User: How does a nanobody grip a mostly helical surface where glutamines and charged side chains sit among hydrophobic ones? The target is an HTH LysR-type domain-containing protein from Campylobacterales.

Target sequence: MNLKVKLWIENKNRNLIFGDGKNLILQYIDSTGSISETANKLSMSEDNILKHLRILEDNNSSEMVLKIQGLKKDSKASYVLTPEARMVLQTYQIYQYDINKFAQEKFKEIFKDFI

Starting nanobody: QVQLVESGGGLVQAGGSLRLSCAVSGRTFFLYSYGWFRQAPGKEREFVAGINGGTGVTYVADSAKGRFTISRDNAKNSVYLQMDSLKPEDTALYYCAARDLLRGGPFSYPDSWNYWGQGTQVTVSS

A model of the two together, with the target as the first chain:
């Protein structure tokens, strides 16, 4: 048996502000430098990617991506994560790691007789 | 500081397979992204594949898609590159690279990475 844990963060109005979906968006932008490649990887429209980023920006009162000319060899613009977005990624990965580790330990303890 | 040691290189016939390993030491493994690059003689260092150590999210270069698979094992602090259907054009020195999540830039650019191993030679004979 393999325990799976799903985490997300809501504001006071129970609106989703961060979770695995937005984390994947940030990771693909980081790895590819491209909104269009990120959209393709996630089978989403670019408008949807931008809407998710706006939610993050509104809730963090900071920009999450910057459009930069000349990062790629050609003339096309690239996108990079801001330092604030990188801190959000790191913080969420630490949180996921710690919660998953604790959950696995508790699963083995509580379900000992079933495994 | 992060230290990276590659292994698993060698001589293999075209169509064959190899599995490269990268042993990672020094820092918390899950807080870094890892990558494989390769450099053939007279050519620039070329991105092959990358992976986030914590989430396992991957990005594979077009030249490697369908043939190469990157993976990691957090318990062993190791990153792997499974290379199948090898071609003579895959002959190169293969490097493991790492960066923490605070370092920016696309995976395909070598300047996006700040820790490098010494490399392991892969030679594919025709």
């Amino acid at each position: 048996m393999n325990l799976k844990v799903k985490l997300w963060i809501e504001n006071k109005n129970r609106n989703l502000i961060f979770g695995d979906g937005k984390n994947l968006i940030l990771q693909y932008i980081d790895s590819t430098g491209s909104i269009s490649e990120t959209a393709n990887k996630l089978s989403m429209s670019e408008d949807n990617i931008l809407k998710h980023l706006r939610i993050l920006e509104d809730n963090n009162s900071s920009e999450m991506v910057l459009k930069i000319q000349g990062l790629k060899k050609d003339s096309k613009a690239s996108y990079v994560l801001t330092p604030e977005a990188r801190m959000v990624l790191q913080t969420y990965q630490i949180y996921q790691y710690d919660i998953n580790k604790f959950a696995q330990e508790k699963f083995k303890e509580i379900f000992k007789d079933f495994i | 500081q992060v230290q990276l040691v590659e292994s698993g290189g060698g001589l293999v016939q075209a169509g064959g397979s190899l599995r490269l390993s990268c042993a990672v030491s020094g820092r918390t493994f899950f807080l870094y992204s890892y990558g494989w690059f390769r450099q053939a003689p007279g050519k620039e260092r070329e991105f092959v594949a990358g992976i986030n150590g914590g989430t396992g999210v991957t990005y594979v270069a077009d030249s490697a898609k369908g043939r190469f698979t990157i993976s990691r094992d957090n318990a062993k602090n190791s990153v792997y590159l499974q290379m199948d259907s090898l071609k003579p054009e895959d002959t190169a020195l293969y490097y493991c690279a790492a960066r923490d999540l605070l370092r920016g830039g696309p995976f395909s650019y070598p300047d996006s990475w700040n820790y490098w191993g010494q490399g392991t030679q892969v030679t594919v004979s025709s």

Expert: It has to cover the hydrophobic patches while giving any polar groups it buries a partner to replace water. Every structure and outcome here is computed, and none is measured. Numbering runs sequentially along each chain, with no antibody scheme. Swaps are always in the binder, and each candidate is built on and compared with the incumbent, the best design so far.

User: True or false: V57A with P106N would cost the binder some predicted binding.

Expert: True, a large loss is predicted. Binder V57 in CDR2 rests against target Q27 and Y28, and P106 in CDR3 against target T32 and L71. The candidate has no reliable pose. Alanine offers less surface and asparagine is more polar than proline, but either swap could be responsible.

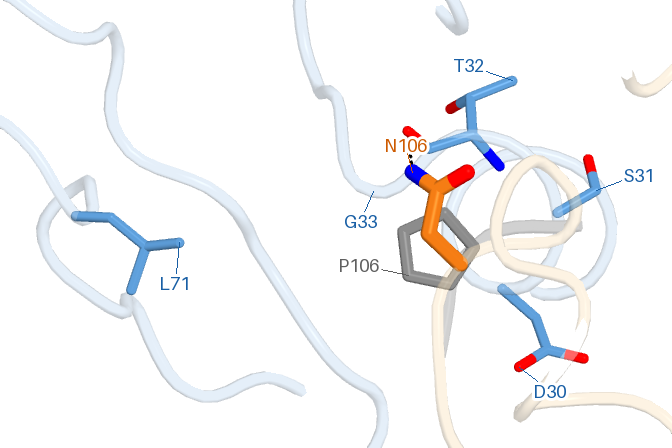
P106N beside target D30, S31, T32, G33 and L71, with the old side chain gray, the new one orange and target residues blue. In every panel, a dashed line is a polar contact in that particular model; only those that persist from model to model count as bonds in the text.

User: Is the F30Y candidate predicted to bind worse than the incumbent?

Expert: Yes, worse. Binder F30 in CDR1 lies against target I94 and Y97, and its backbone hydrogen-bonds to Q93. Tyrosine only adds a hydroxyl, yet the candidate cannot be placed with confidence, so the contacts offer no explanation.

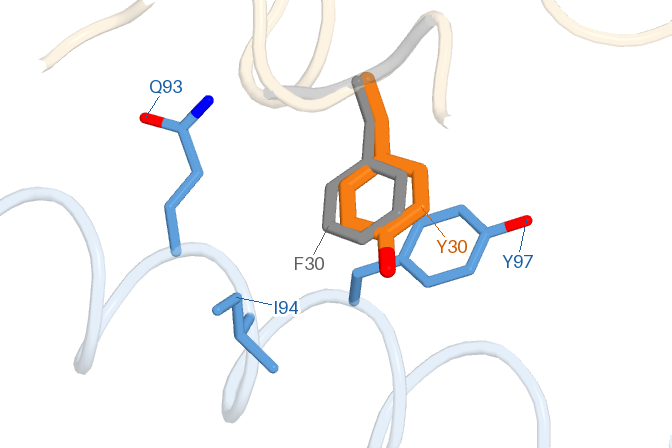
F30Y beside target Q93, I94 and Y97.

User: Could F30Y together with G104S loosen the modelled grip?

Expert: Yes, the modelled grip loosens. Binder G104 in CDR3 only grazes target D30 and R86, and serine adds a small polar side chain there. No dependable pose emerges, and the serine does not make up for the loss seen with F30Y alone.

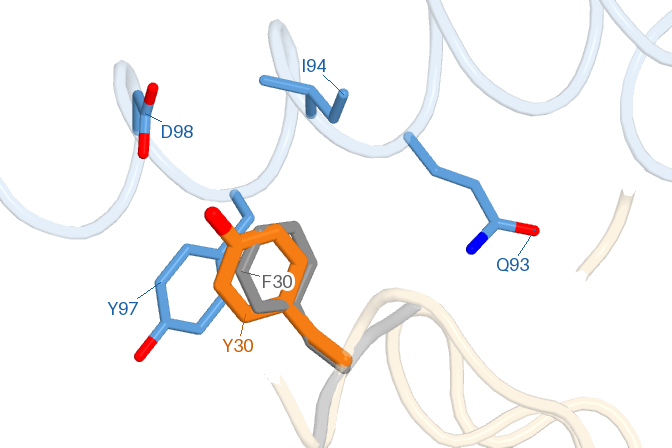
F30Y with target Q93, I94, Y97 and D98.

User: Say whether Y59K with L102V hurts or helps predicted binding.

Expert: It hurts the prediction badly. Binder Y59 in CDR2 leans on target T32 and K41 and hydrogen-bonds to E37, while L102 in CDR3 nestles against target R86, M87 and Q90. The new pose is uncertain. Lysine might be repelled by K41, or valine might be too short, but the pair cannot be separated.

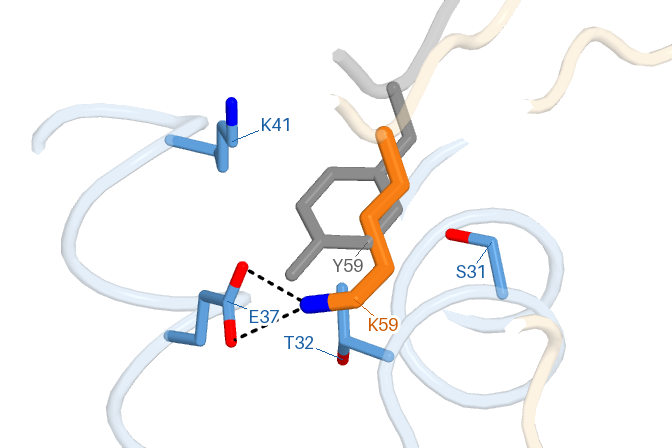
Y59K near target S31, T32, E37 and K41.

User: Can you tell me whether F30I with L101Y improves or worsens computed binding?

Expert: Computed binding worsens sharply. Binder L101 in CDR3 lies along target Q90 and Q93, with a backbone hydrogen bond to R86. Tyrosine could crowd that spot, while isoleucine removes the ring facing target I94 and Y97. With no credible pose, both remain guesses.

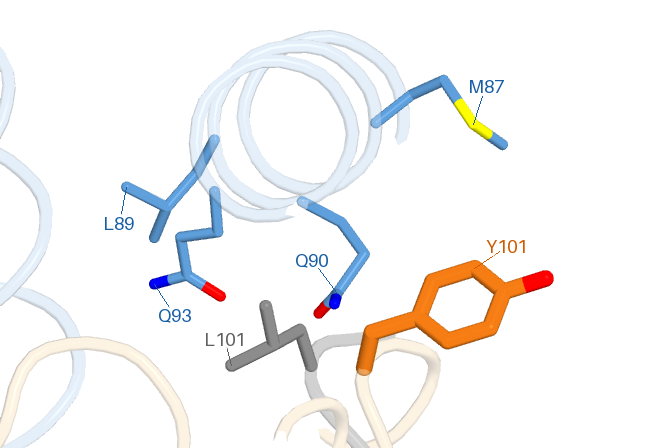
L101Y near target M87, L89, Q90 and Q93.

User: I'm curious whether G54H leaves the target bound more firmly in the predictions.

Expert: No, less firmly, as predicted. Binder G54 in CDR2 just brushes target Q93, and the histidine version finds no convincing placement. The loop may need glycine's small size or its backbone freedom.

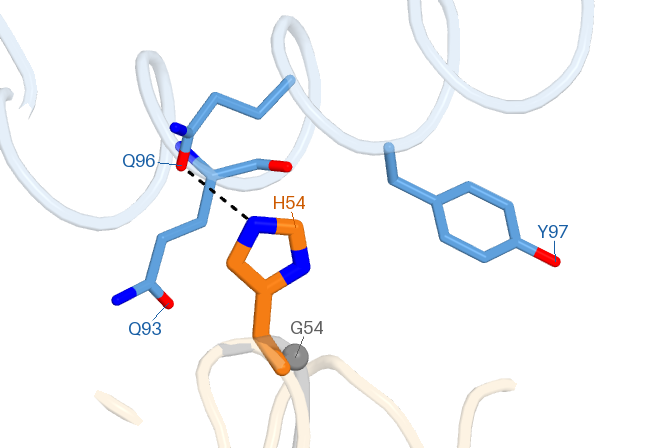
G54H near target Q93, Q96 and Y97.

User: True or false: V57S with R103Q would cost some predicted binding.

Expert: True, much is predicted to be lost, and the pose is unresolved. Binder R103 in CDR3 hydrogen-bonds to target R86 through its backbone, which glutamine could also do. Serine gives up valine's hydrophobic surface against target Q27 and Y28. Both candidates that shrink V57 fare badly, which suggests it matters, though neither tests it alone.

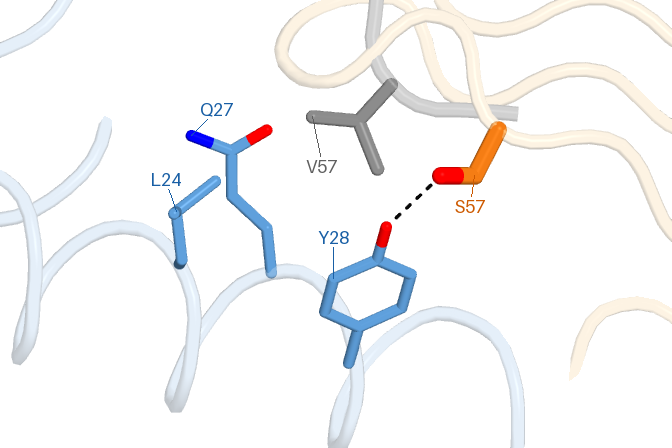
V57S beside target L24, Q27 and Y28.

User: Is F30W expected to bind worse than the incumbent?

Expert: Yes, it is expected to be worse. Tryptophan keeps an aromatic face for target I94 and Y97, but yields no trustworthy pose. Its double ring may be too bulky there.

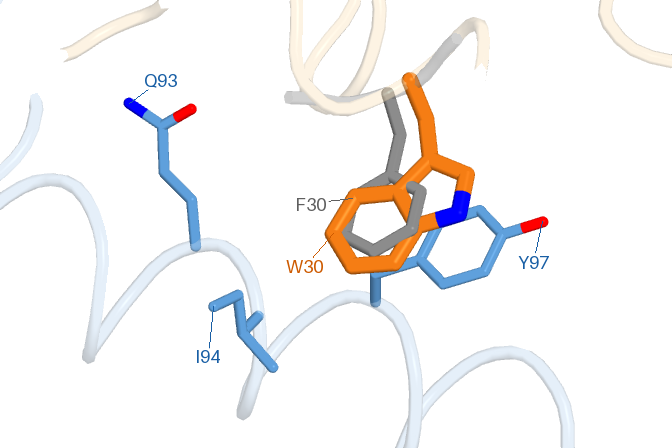
F30W beside target Q93, I94 and Y97.

User: Could R103T with P106Y cost the binder some of its modelled grip?

Expert: No, the modelled grip tightens, and this candidate becomes the incumbent. Binder T103 keeps the backbone hydrogen bond to target R86. Y106 leaves target T32, stays on L71 and reaches A77. Elsewhere, binder T55 slips off target Q93, Y59 loses its hydrogen bond to E37, and F107 loses its backbone bond to S31. The gain may come from the ring covering hydrophobic surface, from removing a positive charge near R86, or both.

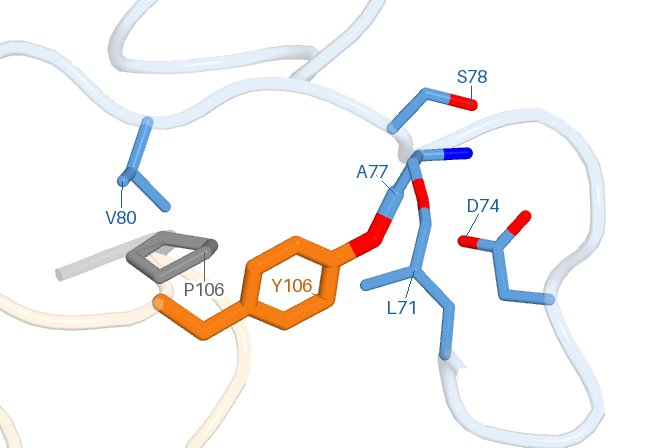
P106Y with target L71, D74, A77, S78 and V80, the old binder laid onto the new pose.

User: Say whether N52I with F107L hurts or helps in the predictions.

Expert: It hurts predicted binding greatly. Binder N52 in CDR2 hydrogen-bonds to target Q27 and Q93, which an isoleucine side chain cannot do. F107 in CDR3 sits against target D30 and S31, and leucine removes its flat ring. No firm pose is available to show which matters more.

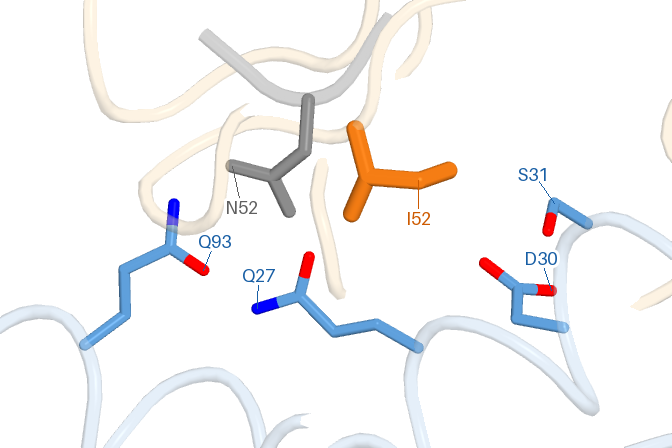
N52I near target Q27, D30, S31 and Q93, the variant laid onto the earlier design's pose.

User: Does F30Y with T103P improve or worsen computed binding?

Expert: It worsens it by a wide computed margin, leaving the pose in doubt. Binder F30 currently touches target Q93, I94 and Y97, and T103 holds R86 through its backbone. Proline could distort that backbone, but F30Y has lost ground before, so this pair isolates neither.

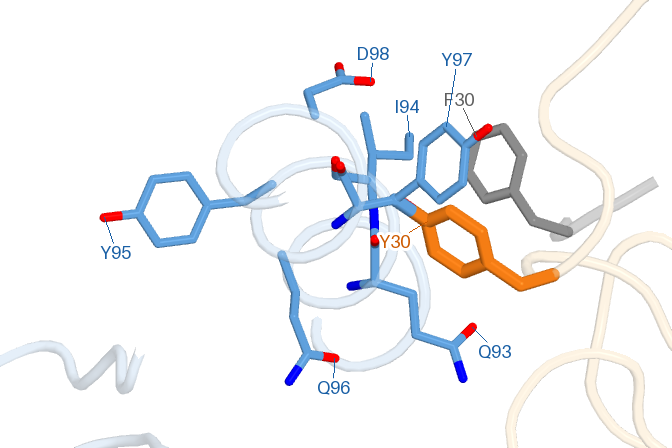
F30Y along target Q93, I94, Y95, Q96, Y97 and D98.

User: I'd appreciate your insight on whether N52Y is predicted to hold the target more firmly.

Expert: Yes, the predicted hold is firmer, making this the new incumbent. Binder N52 hydrogen-bonded to target Q27 and Q93. Y52 instead lies against Q27, D30 and S31, hydrogen-bonding to D30 and to the backbones of Q27 and S31. Binder L101 also picks up a backbone bond to target R86, while F30 loses its bond to Q93 and V57 leaves Q27. This swap stands alone, so it earns the credit, probably because tyrosine covers more surface while still satisfying polar groups.

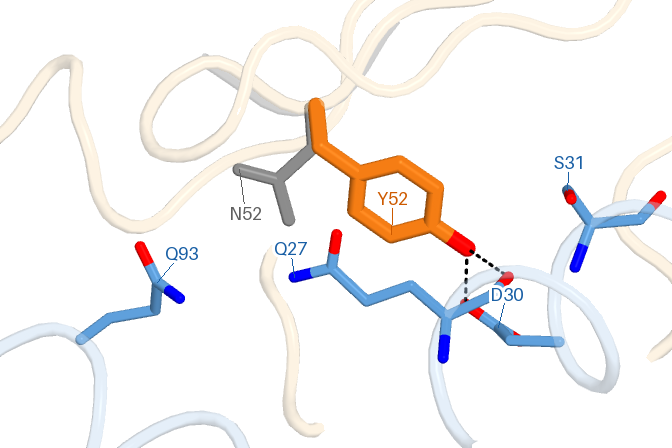
N52Y among target Q27, D30, S31 and Q93.

User: True or false: F30S would give up some predicted binding.

Expert: True, the predicted loss is large. Binder F30 covers target Q93, I94 and Y97, and with serine no clear pose survives. A small polar group probably leaves that largely hydrophobic patch bare.

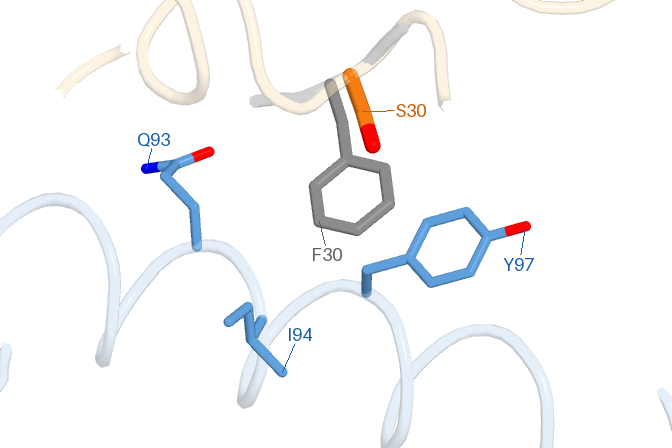
F30S near target Q93, I94 and Y97, the variant laid onto the earlier design's pose.

User: Is L102I with F107L worse than the incumbent in modelled binding?

Expert: Yes, far worse as modelled. Binder I102 keeps target M87 and Q90 but misses R86, which leucine reached. L107 still touches target S31, as phenylalanine did. Binder Y52 loses both its packing and its hydrogen bond with S31, while V57 regains Q27. Isoleucine's earlier branching may fit poorly, but these modest shifts do not fully explain so large a drop, and F107L is also present in another heavy loss.

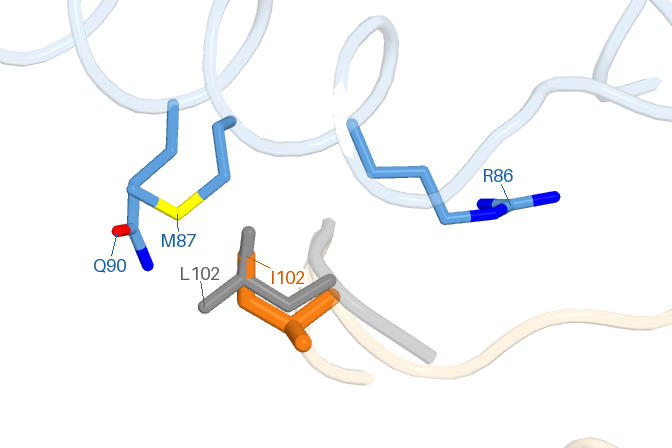
L102I beside target R86, M87 and Q90.

User: Could T103P alone loosen the expected grip?

Expert: Yes, it is expected to loosen a great deal, and no pose can be trusted. Both arginine and threonine at this binder position support the backbone hydrogen bond to target R86. Proline restricts the backbone and lacks an amide hydrogen, so it probably disturbs the loop shape behind that bond.

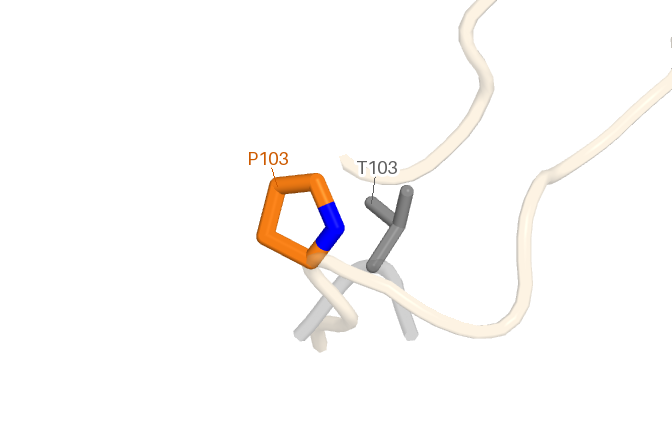
T103P, with no target residue close enough to be drawn.

User: Say whether F30Y with F107Y hurts or helps predicted binding.

Expert: It helps predicted binding, and both swaps pass into the incumbent. Binder Y30 covers target Q93, I94 and Y97, just as phenylalanine did. Y107 keeps target S31 and adds D30, a polar neighbor that may suit its hydroxyl. Meanwhile binder Y52 and Y109 lose hydrogen bonds to the backbones of target S31 and L71, respectively. F30Y accompanied losses in earlier designs, so either F107Y outweighs it or the changed surroundings now suit it. Neither swap is tested alone in this setting.

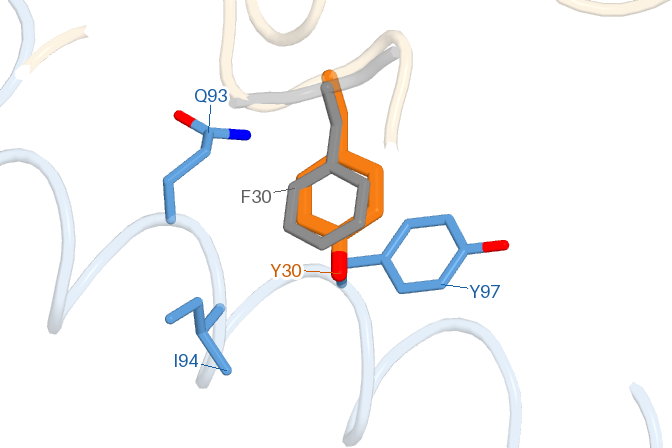
F30Y against target Q93, I94 and Y97.

User: Can you tell me whether Y52H with L102F improves or worsens computed binding?

Expert: Computed binding falls steeply, with no settled pose. Histidine is shorter than binder Y52 and may miss its hydrogen bonds to target D30 and the Q27 backbone. Phenylalanine may crowd target R86, M87 and Q90, where L102 fits. Either could account for the loss.

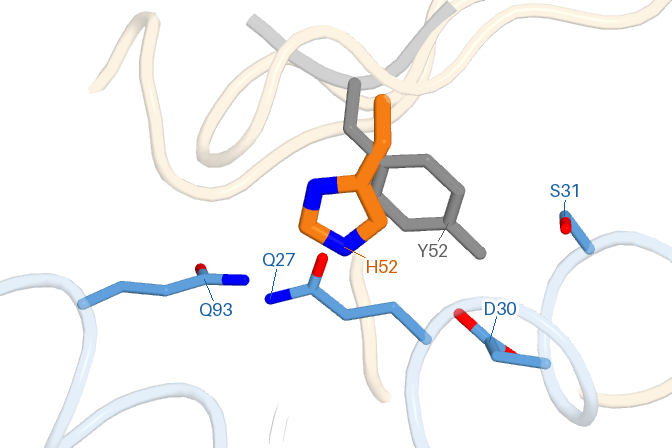
Y52H near target Q27, D30, S31 and Q93.

User: Which design comes out best overall?

Expert: The one carrying F30Y, N52Y, R103T, P106Y and F107Y. It is predicted to bind far better than the start, although its modelled interface is only moderately certain.

Its sequence: QVQLVESGGGLVQAGGSLRLSCAVSGRTFYLYSYGWFRQAPGKEREFVAGIYGGTGVTYVADSAKGRFTISRDNAKNSVYLQMDSLKPEDTALYYCAARDLLTGGYYSYPDSWNYWGQGTQVTVSS

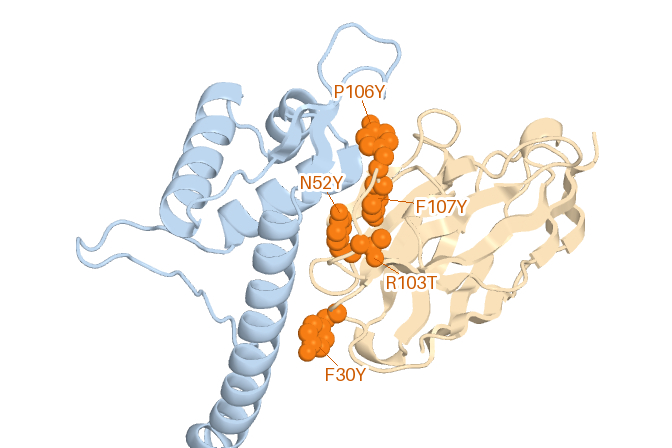
The whole final complex, with the target pale blue, the binder pale orange and the side chains that differ from the start as orange spheres.

User: So what does this target want from a binder?

Expert: The predictions favor aromatic rings that pack while offering polar groups. The clearest case is binder Y52, against target Q27, D30 and S31. Binder Y107 beside target D30 and S31, and Y106 on L71 and V80, also belong to the best design, though each arrives with another swap. Over target Q93, I94 and Y97, the predictions favor a single six-membered ring at binder position 30, with tyrosine's merit depending on context.

The favored design keeps binder L101 and L102 along the target helix around Q90, V57 on Y28, and Y59 on S31 and T32. Binder T55 hydrogen-bonds to target Q27, T103 holds R86 through its backbone, and R99 forms a salt bridge with D30, despite lying near the like-charged R86.

The single swaps argue against serine or tryptophan at binder position 30, histidine at 54 and proline at 103. Less directly, the paired swaps disfavor shrinking V57, replacing either CDR3 leucine at 101 or 102, or giving up the ring at 107.